# Minibinder mutations against a Chitinophagaceae thioredoxin domain-containing protein

The target is a thioredoxin domain-containing protein from Chitinophagaceae.

Target sequence: MGCNDHLAKLKTGKEGQVLPRVNLLLMDSTTQINTSNIPIGKPIVIFLFSPYCPYCQAQTREIIDKQAELSEIRFYMVSAFPISTLKEYYKMFNLEKYPNITVAQDKQGFFRTYLNPPGFPYQAIYGRDKKLLYAFLGIVKLDNIKDFISQ

Starting binder sequence: SIEKALKAFKKLVRKMKKEGKFKGLTELEGLFKAMHVLEPMVDDDVLLSEEAHAKFKKIFAEEFNK

This is the structural model for those sequences.
């Protein structure tokens, strides 16, 4: 599974579909959430990442540095990596500071099967109605994220 | 295997430290940098193992703090 810096817009075959029902484990190692309980009304970005990928780290940095402009977007940073690794990533970026960012383990690899990402970082952008709008491989700049959501 | 990956990782971390690759980094930042370099050298099942991660972290901490 590649670590990719080049932006590519992907055809997933899932465009227009509602965000699938997935149980995710939060960084306390005990709380599970289900994506069906995420309310409508705000855009949702499913950010599939590898914690060791420097382009994922750069994407994370972009998101947190521009938080003032992204506060109305629900970011779900999702990985199948060990919960201990993900907790270290969470600490390294102080991600608990950002109420619109959720870091979670998808231990079963549901999103990897469902979206079939060719590499990381990978962004699946869902509209306010929880329907898939776009998917990207590579680093997505803040301006591009905002443009996609405004459509 | 985990054993083979641990041996390779220790050698890698020592080399990276000698080359100054961890200057200015926290221990955690250094660990993640070293694991990125290891990633293509090992199978995904090693990378996704909690047992392996604990052992990589221990080796890194020992070498980083020498």
């Amino acid at each position: 599974m590649g670590c990719n810096d080049h932006l590519a817009k992907l055809k997933t075959g899932k465009e227009g579909q509602v965000l699938p029902r997935v149980n995710l484990l939060l960084m306390d190692s005990t709380t599970q959430i289900n994506t069906s309980n995420i309310p409508i009304g705000k855009p949702i970005v499913i950010f599939l990442f590898s914690p060791y990928c420097p382009y994922c780290q750069a994407q994370t940095r972009e998101i947190i540095d521009k938080q003032a402009e992204l506060s109305e977007i629900r970011f779900y940073m999702v990985s199948a990596f060990p919960i201990s690794t993900l907790k270290e990533y969470y600490k390294m970026f102080n991600l608990e500071k950002y109420p619109n960012i959720t870091v979670a383990q998808d231990k079963q690899g549901f999103f990897r099967t469902y979206l079939n990402p060719p590499g990381f970082p990978y962004q699946a952008i869902y509209g306010r109605d929880k329907k898939l709008l776009y998917a990207f491989l590579g680093i997505v700049k803040l301006d591009n994220i905002k443009d996609f959501i405004s459509q | 295997s985990i054993e083979k990956a641990l041996k390779a990782f220790k050698k890698l971390v020592r080399k990276m430290k000698k080359e100054g690759k961890f200057k200015g980094l926290t221990e955690l930042e250094g660990l993640f940098k070293a694991m990125h370099v290891l990633e293509p050298m090992v199978d995904d099942d090693v990378l996704l193992s909690e047992e392996a991660h604990a052992k990589f972290k221990k080796i890194f901490a020992e070498e980083f703090n020498k």

All structures and binding changes here are computed rather than measured, and reflect how a structure prediction model rates each mutant's interface.

## 1. E50L

E50L, in binder helix 4, is expected to hurt binding badly relative to the starting design, the first baseline. Glu50 rests against target Pro82 and hydrogen-bonds to the target's Ile83 and Ser84 backbone and Ser84 side chain. Leucine cannot make these bonds and only grazes Pro82 and Ser84.

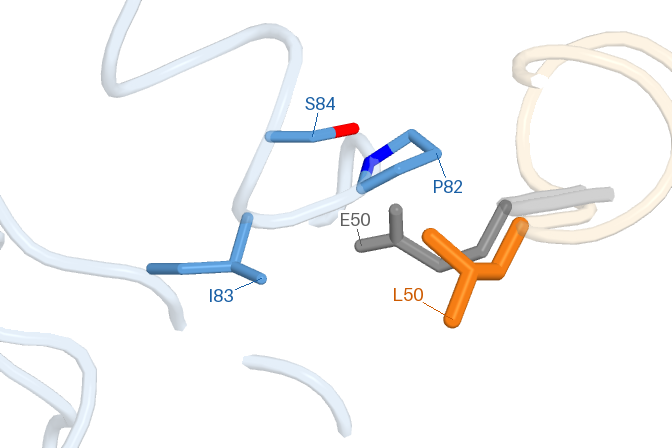
E50L beside target Pro82, Ile83 and Ser84, with the old side chain in gray, the new one in orange and target residues in blue. Each close-up shows one of several predicted models, with close polar atoms joined by dashes; only those that persist from model to model count as bonds in the text.

## 2. E50K

A large loss is also predicted for E50K. Lysine keeps none of glutamate's hydrogen bonds and hardly reaches target Pro82. Target Ile83 and Ser84 begin a helix, where exposed backbone NH groups generally favor a negative partner, so a positive charge is probably a poor match.

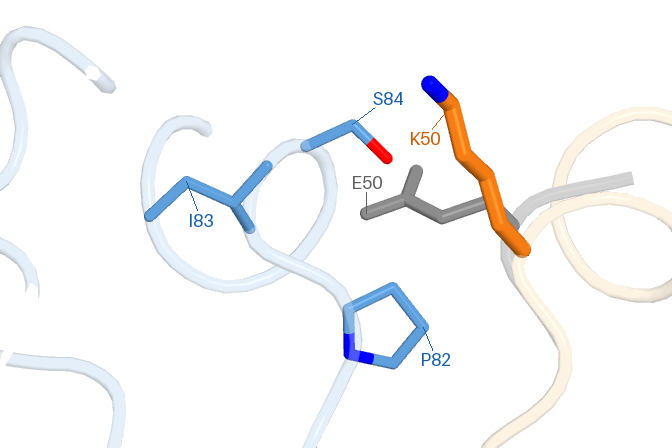
E50K with target Pro82, Ile83 and Ser84.

## 3. E50F

The E50F mutation is expected to hurt severely. The ring skims target Pro82 and Ser84, and the hydrogen bonds disappear again. Binder His53 gains packing against target Tyr52, as it does with lysine, but that apparently cannot replace them.

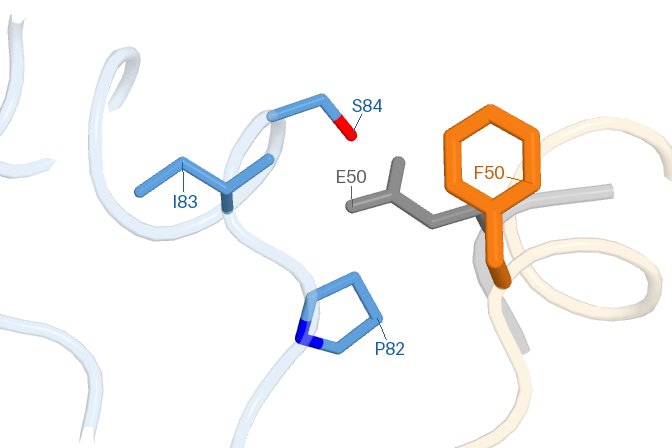
E50F next to target Pro82, Ile83 and Ser84.

## 4. L48N

In binder helix 3, L48N is expected to hurt. Leu48 lies against target Phe81, whereas asparagine only brushes that ring and its loop neighbors Ala80 and Pro82. Binder His53 also loses its hydrogen bond to target Tyr52. A nonpolar side chain seems better suited to this hydrophobic loop.

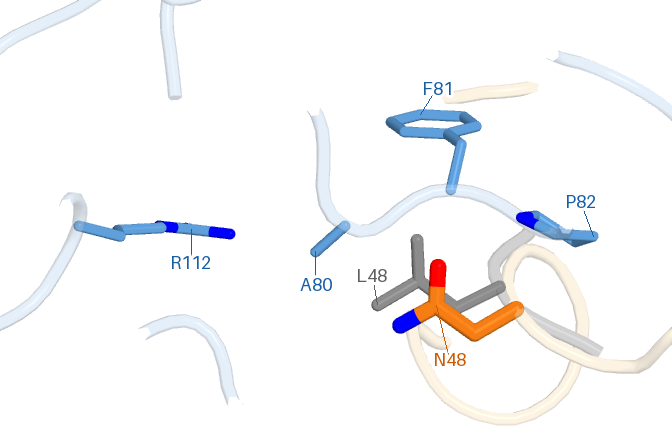
L48N with target Ala80, Phe81, Pro82 and Arg112.

## 5. E50N

E50N is predicted to hurt, though less than the other mutations at this position. Asparagine retains faint contact with target Pro82 and no hydrogen bonds to Ile83 or Ser84. Polarity alone appears insufficient, and the site probably needs glutamate's reach, its charge or both.

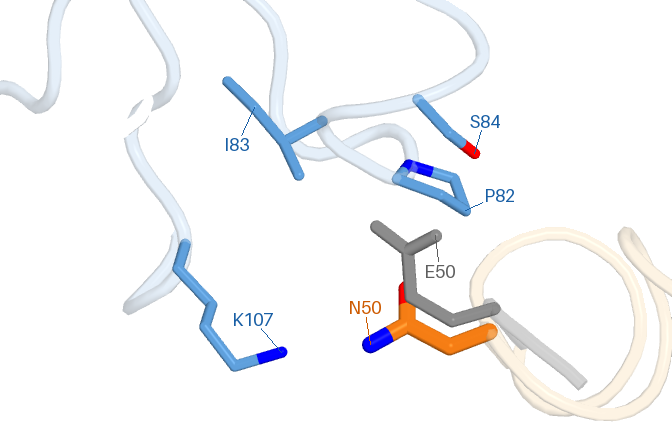
E50N with target Pro82, Ile83, Ser84 and Lys107.

## 6. K57R

Predicted binding is about the same with K57R, in binder helix 4. Arginine, like lysine, lies against target Glu88 and forms a salt bridge with it. Either positive side chain seems to serve, and the baseline keeps Lys57.

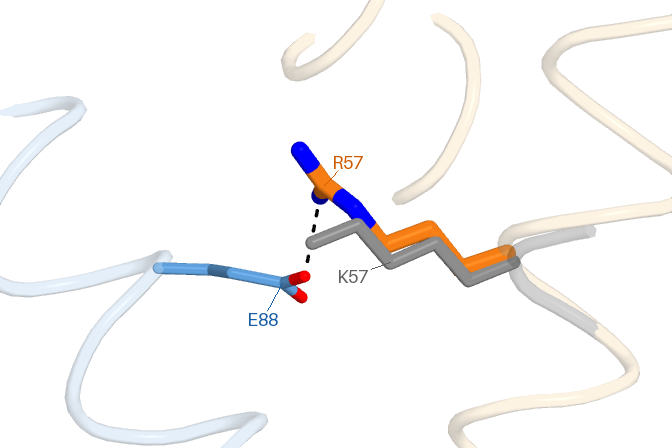
K57R beside target Glu88.

## 7. F32P

F32P, in binder helix 2, is expected to hurt greatly. Phe32 nestles among target Pro51, Tyr52, Glu88, Tyr89 and Met92, of which proline keeps only Tyr52. Binder Leu28 also loses its packing, and binder His36 its hydrogen bond to the target Tyr52 backbone. Besides removing the aromatic ring, proline may distort the helix.

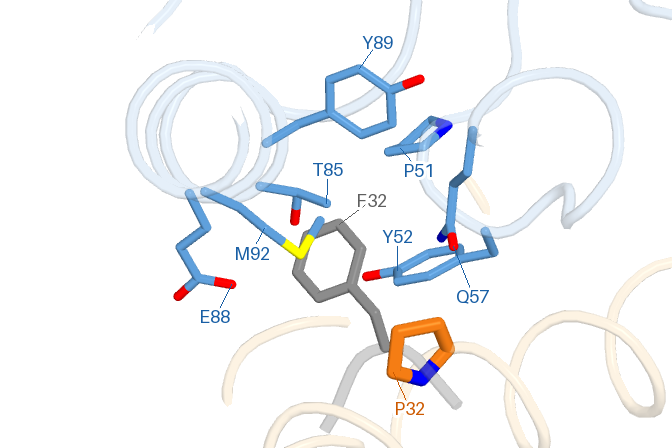
F32P among target Pro51, Tyr52, Glu88, Tyr89 and Met92.

## 8. L28N

The L28N mutant, also altered in helix 2, is expected to bind more weakly. Leu28 sits against target Glu88 and Met92, while asparagine makes no lasting contact with the target. Losing the nonpolar cover over Met92 is a plausible cause.

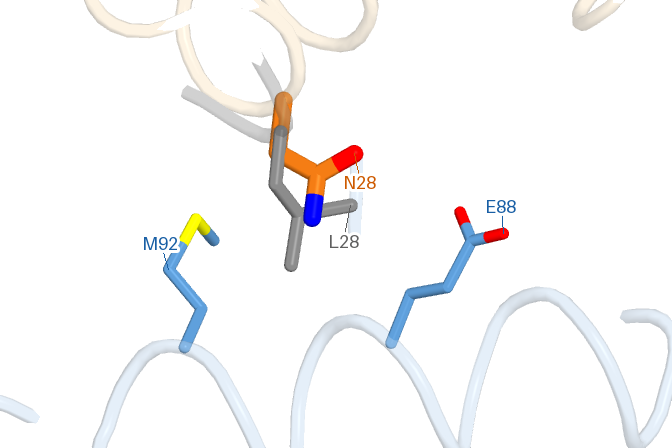
L28N beside target Glu88 and Met92.

## 9. M35F

M35F, in binder helix 2, is predicted to hurt substantially. Both side chains lean on target Tyr52, while binder His53 gains packing there and loses a hydrogen bond to target Thr85. These modest shifts do not explain so large a drop, though a rigid ring may fit less easily than flexible methionine.

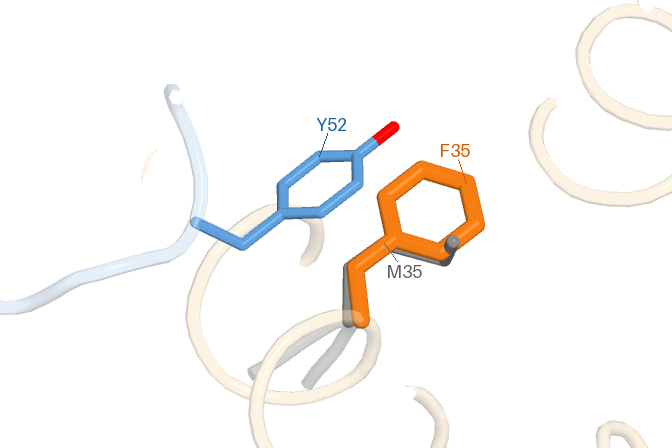
M35F beside target Tyr52.

## 10. F32N

Binding is expected to suffer heavily with F32N. Of the ring's target partners, asparagine holds only Tyr52. Despite some new packing elsewhere, binder Leu28 loses target Met92, and binder His36 and Glu50 lose hydrogen bonds to the target backbone. A small polar group probably cannot fill this largely hydrophobic site.

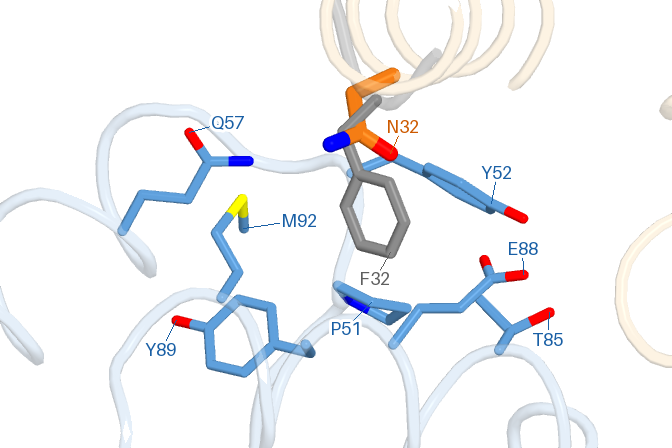
F32N with target Pro51, Tyr52, Glu88, Tyr89 and Met92.

## 11. M35W

M35W is expected to hurt sharply. Met35 rests on target Tyr52 in the baseline, but the mutant cannot be placed reliably on the target, so its contacts are unknown. Together with M35F, this suggests that the position accommodates aromatic bulk poorly.

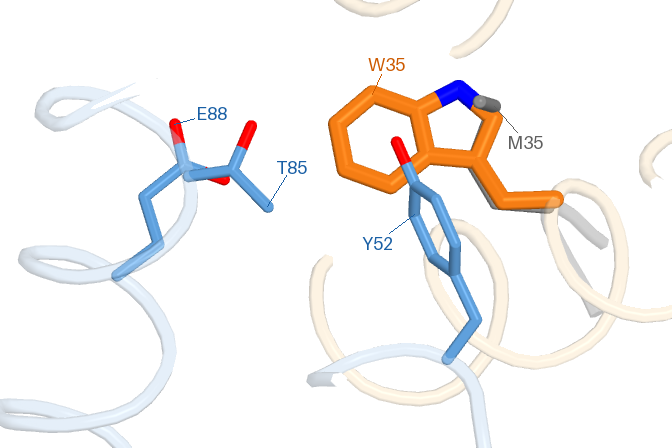
M35W with target Tyr52, Thr85 and Glu88.

## 12. F32I

F32I brings a steep fall in predicted binding. Isoleucine still meets target Tyr52 and Met92 but gives up Pro51, Glu88 and Tyr89, and binder Leu28 loses its packing too. Hydrophobicity alone seems inadequate here without the breadth of a flat ring.

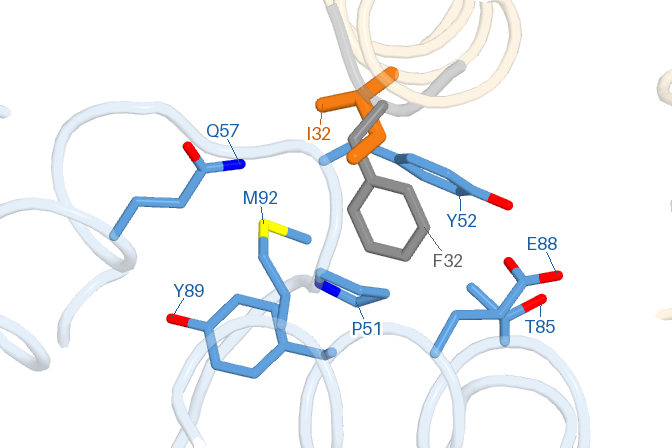
F32I among target Pro51, Tyr52, Glu88, Tyr89 and Met92.

## 13. E39A

In binder helix 2, E39A is expected to help, and it joins the baseline. Glu39 only grazes target Ser50, Tyr52 and Phe81, and alanine has no persistent contact. Binder His36 and His53 even lose hydrogen bonds, to the target's Tyr52 backbone and Thr85 respectively, so the contacts do not explain the gain. Removing an unpaired charge near aromatic residues may lower the cost of shedding water.

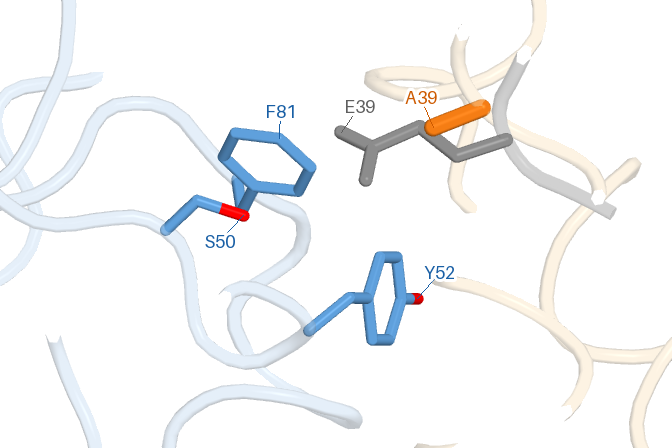
E39A with target Ser50, Tyr52 and Phe81.

## 14. L31R

Adding L31R to helix 2 of the E39A baseline is predicted to help further, and both mutations are carried forward. Leu31 scarcely reaches target Glu88, whereas arginine forms a salt bridge with it, the likely source of the gain. Binder His36 also recovers its bond to the target Tyr52 backbone. Among the losses are binder Phe32's contact with target Tyr89 and binder Glu50's bond to the target Ser84 backbone.

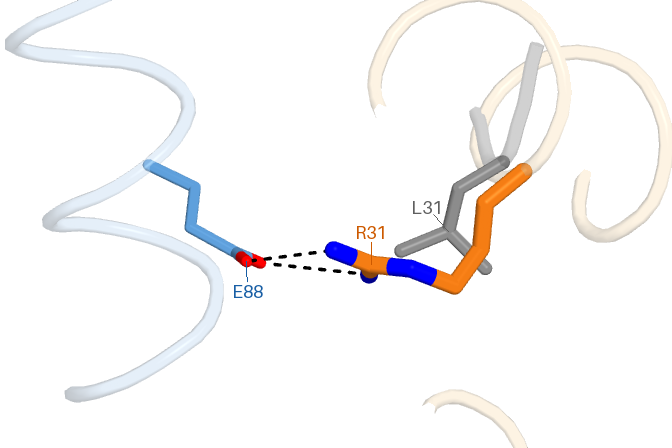
L31R beside target Glu88.

## 15. F32Y

Against the E39A and L31R baseline, F32Y is expected neither to help nor to hurt appreciably, so Phe32 stays. Tyrosine preserves the packing with target Pro51, Tyr52, Glu88 and Met92, and adds hydrogen bonds to Glu88 and the Thr85 backbone. Binder Leu28 loses contact with target Glu88, and this or the cost of burying a hydroxyl may offset the new bonds.

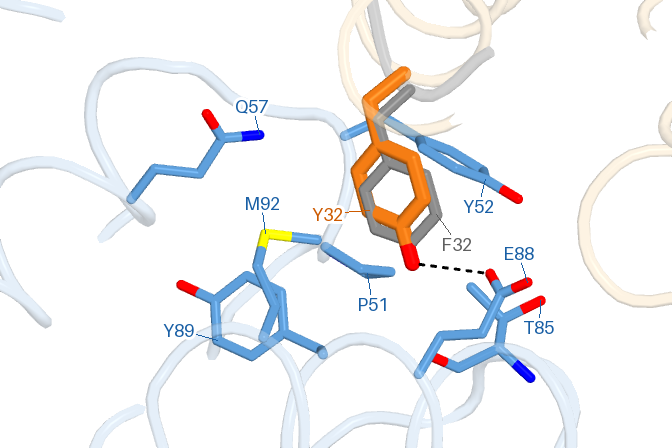
F32Y with target Pro51, Tyr52, Thr85, Glu88 and Met92.

## 16. M35T

The prediction for M35T is that it hurts. Threonine still touches target Tyr52, but binder His53 loses both its packing and its hydrogen bond there, and binder Leu48 loses target Ala80. New hydrogen bonds to target Ser84 apparently do not compensate. A short, branched side chain may support the arrangement around Tyr52 less well than methionine.

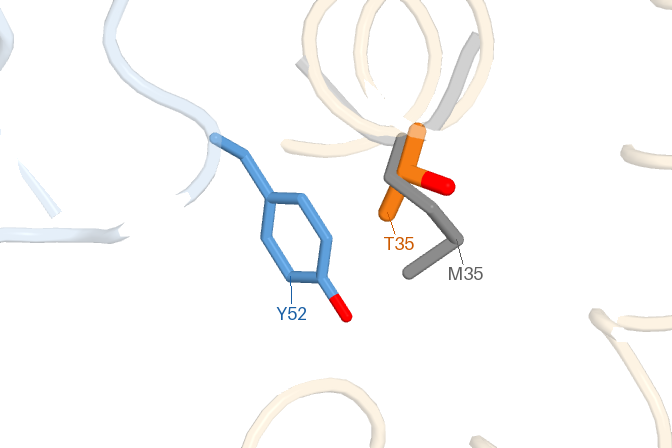
M35T beside target Tyr52.

## 17. F32V

F32V is expected to hurt, leaving the baseline unchanged. Valine reaches target Tyr52 but not Pro51, Glu88 or Met92, and binder Glu50 loses its hydrogen bond to target Ser84. Like the other nonaromatic replacements, it seems unable to span the site.

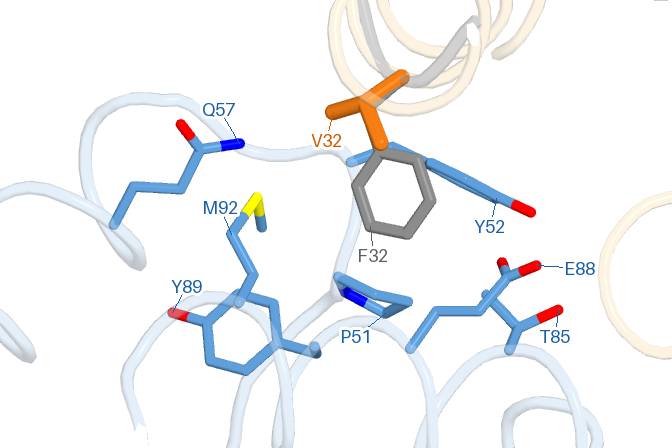
F32V among target Pro51, Tyr52, Glu88, Tyr89 and Met92.

## The best design and what the predictions favor

The best design carries E39A and L31R. Its interface is modelled with confidence, and it is predicted to bind far better than the start.

Final binder sequence: SIEKALKAFKKLVRKMKKEGKFKGLTELEGRFKAMHVLAPMVDDDVLLSEEAHAKFKKIFAEEFNK

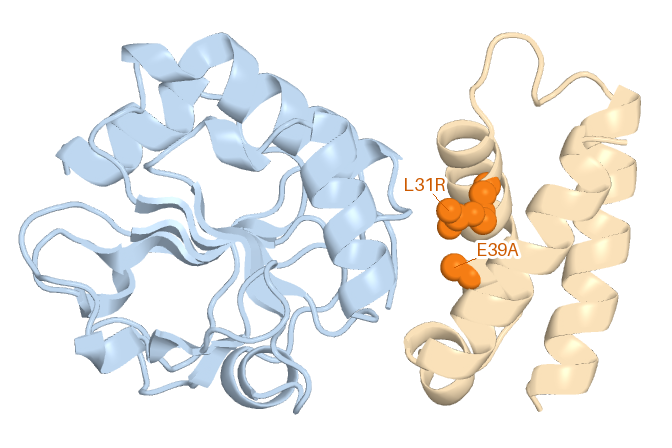
The final complex, with the target in pale blue, the binder in pale orange and the side chains changed by L31R and E39A as orange spheres.

The predictions favor an aromatic ring, phenylalanine or tyrosine, at binder position 32, spanning the target's Pro51–Tyr52 loop and the helix bearing Glu88 and Met92. They also favor glutamate at 50, hydrogen-bonded to the start of that helix, and flexible methionine at 35 against target Tyr52. Binder Leu28 and Leu48 cover target Met92 and Phe81 respectively. Arginine at 31 and lysine or arginine at 57 pair with target Glu88, and alanine is preferred to glutamate at 39.

In the final model, binder His36 and His53 also engage target Tyr52, binder Leu47 meets target Phe81, and binder Asp44 pairs with target Arg112, but no mutant tests these positions.

The changes to avoid, by these predictions, are smaller nonaromatic residues at binder position 32, aromatic bulk or threonine at 35, asparagine in place of Leu28 or Leu48, and replacements that give up Glu50's hydrogen bonds.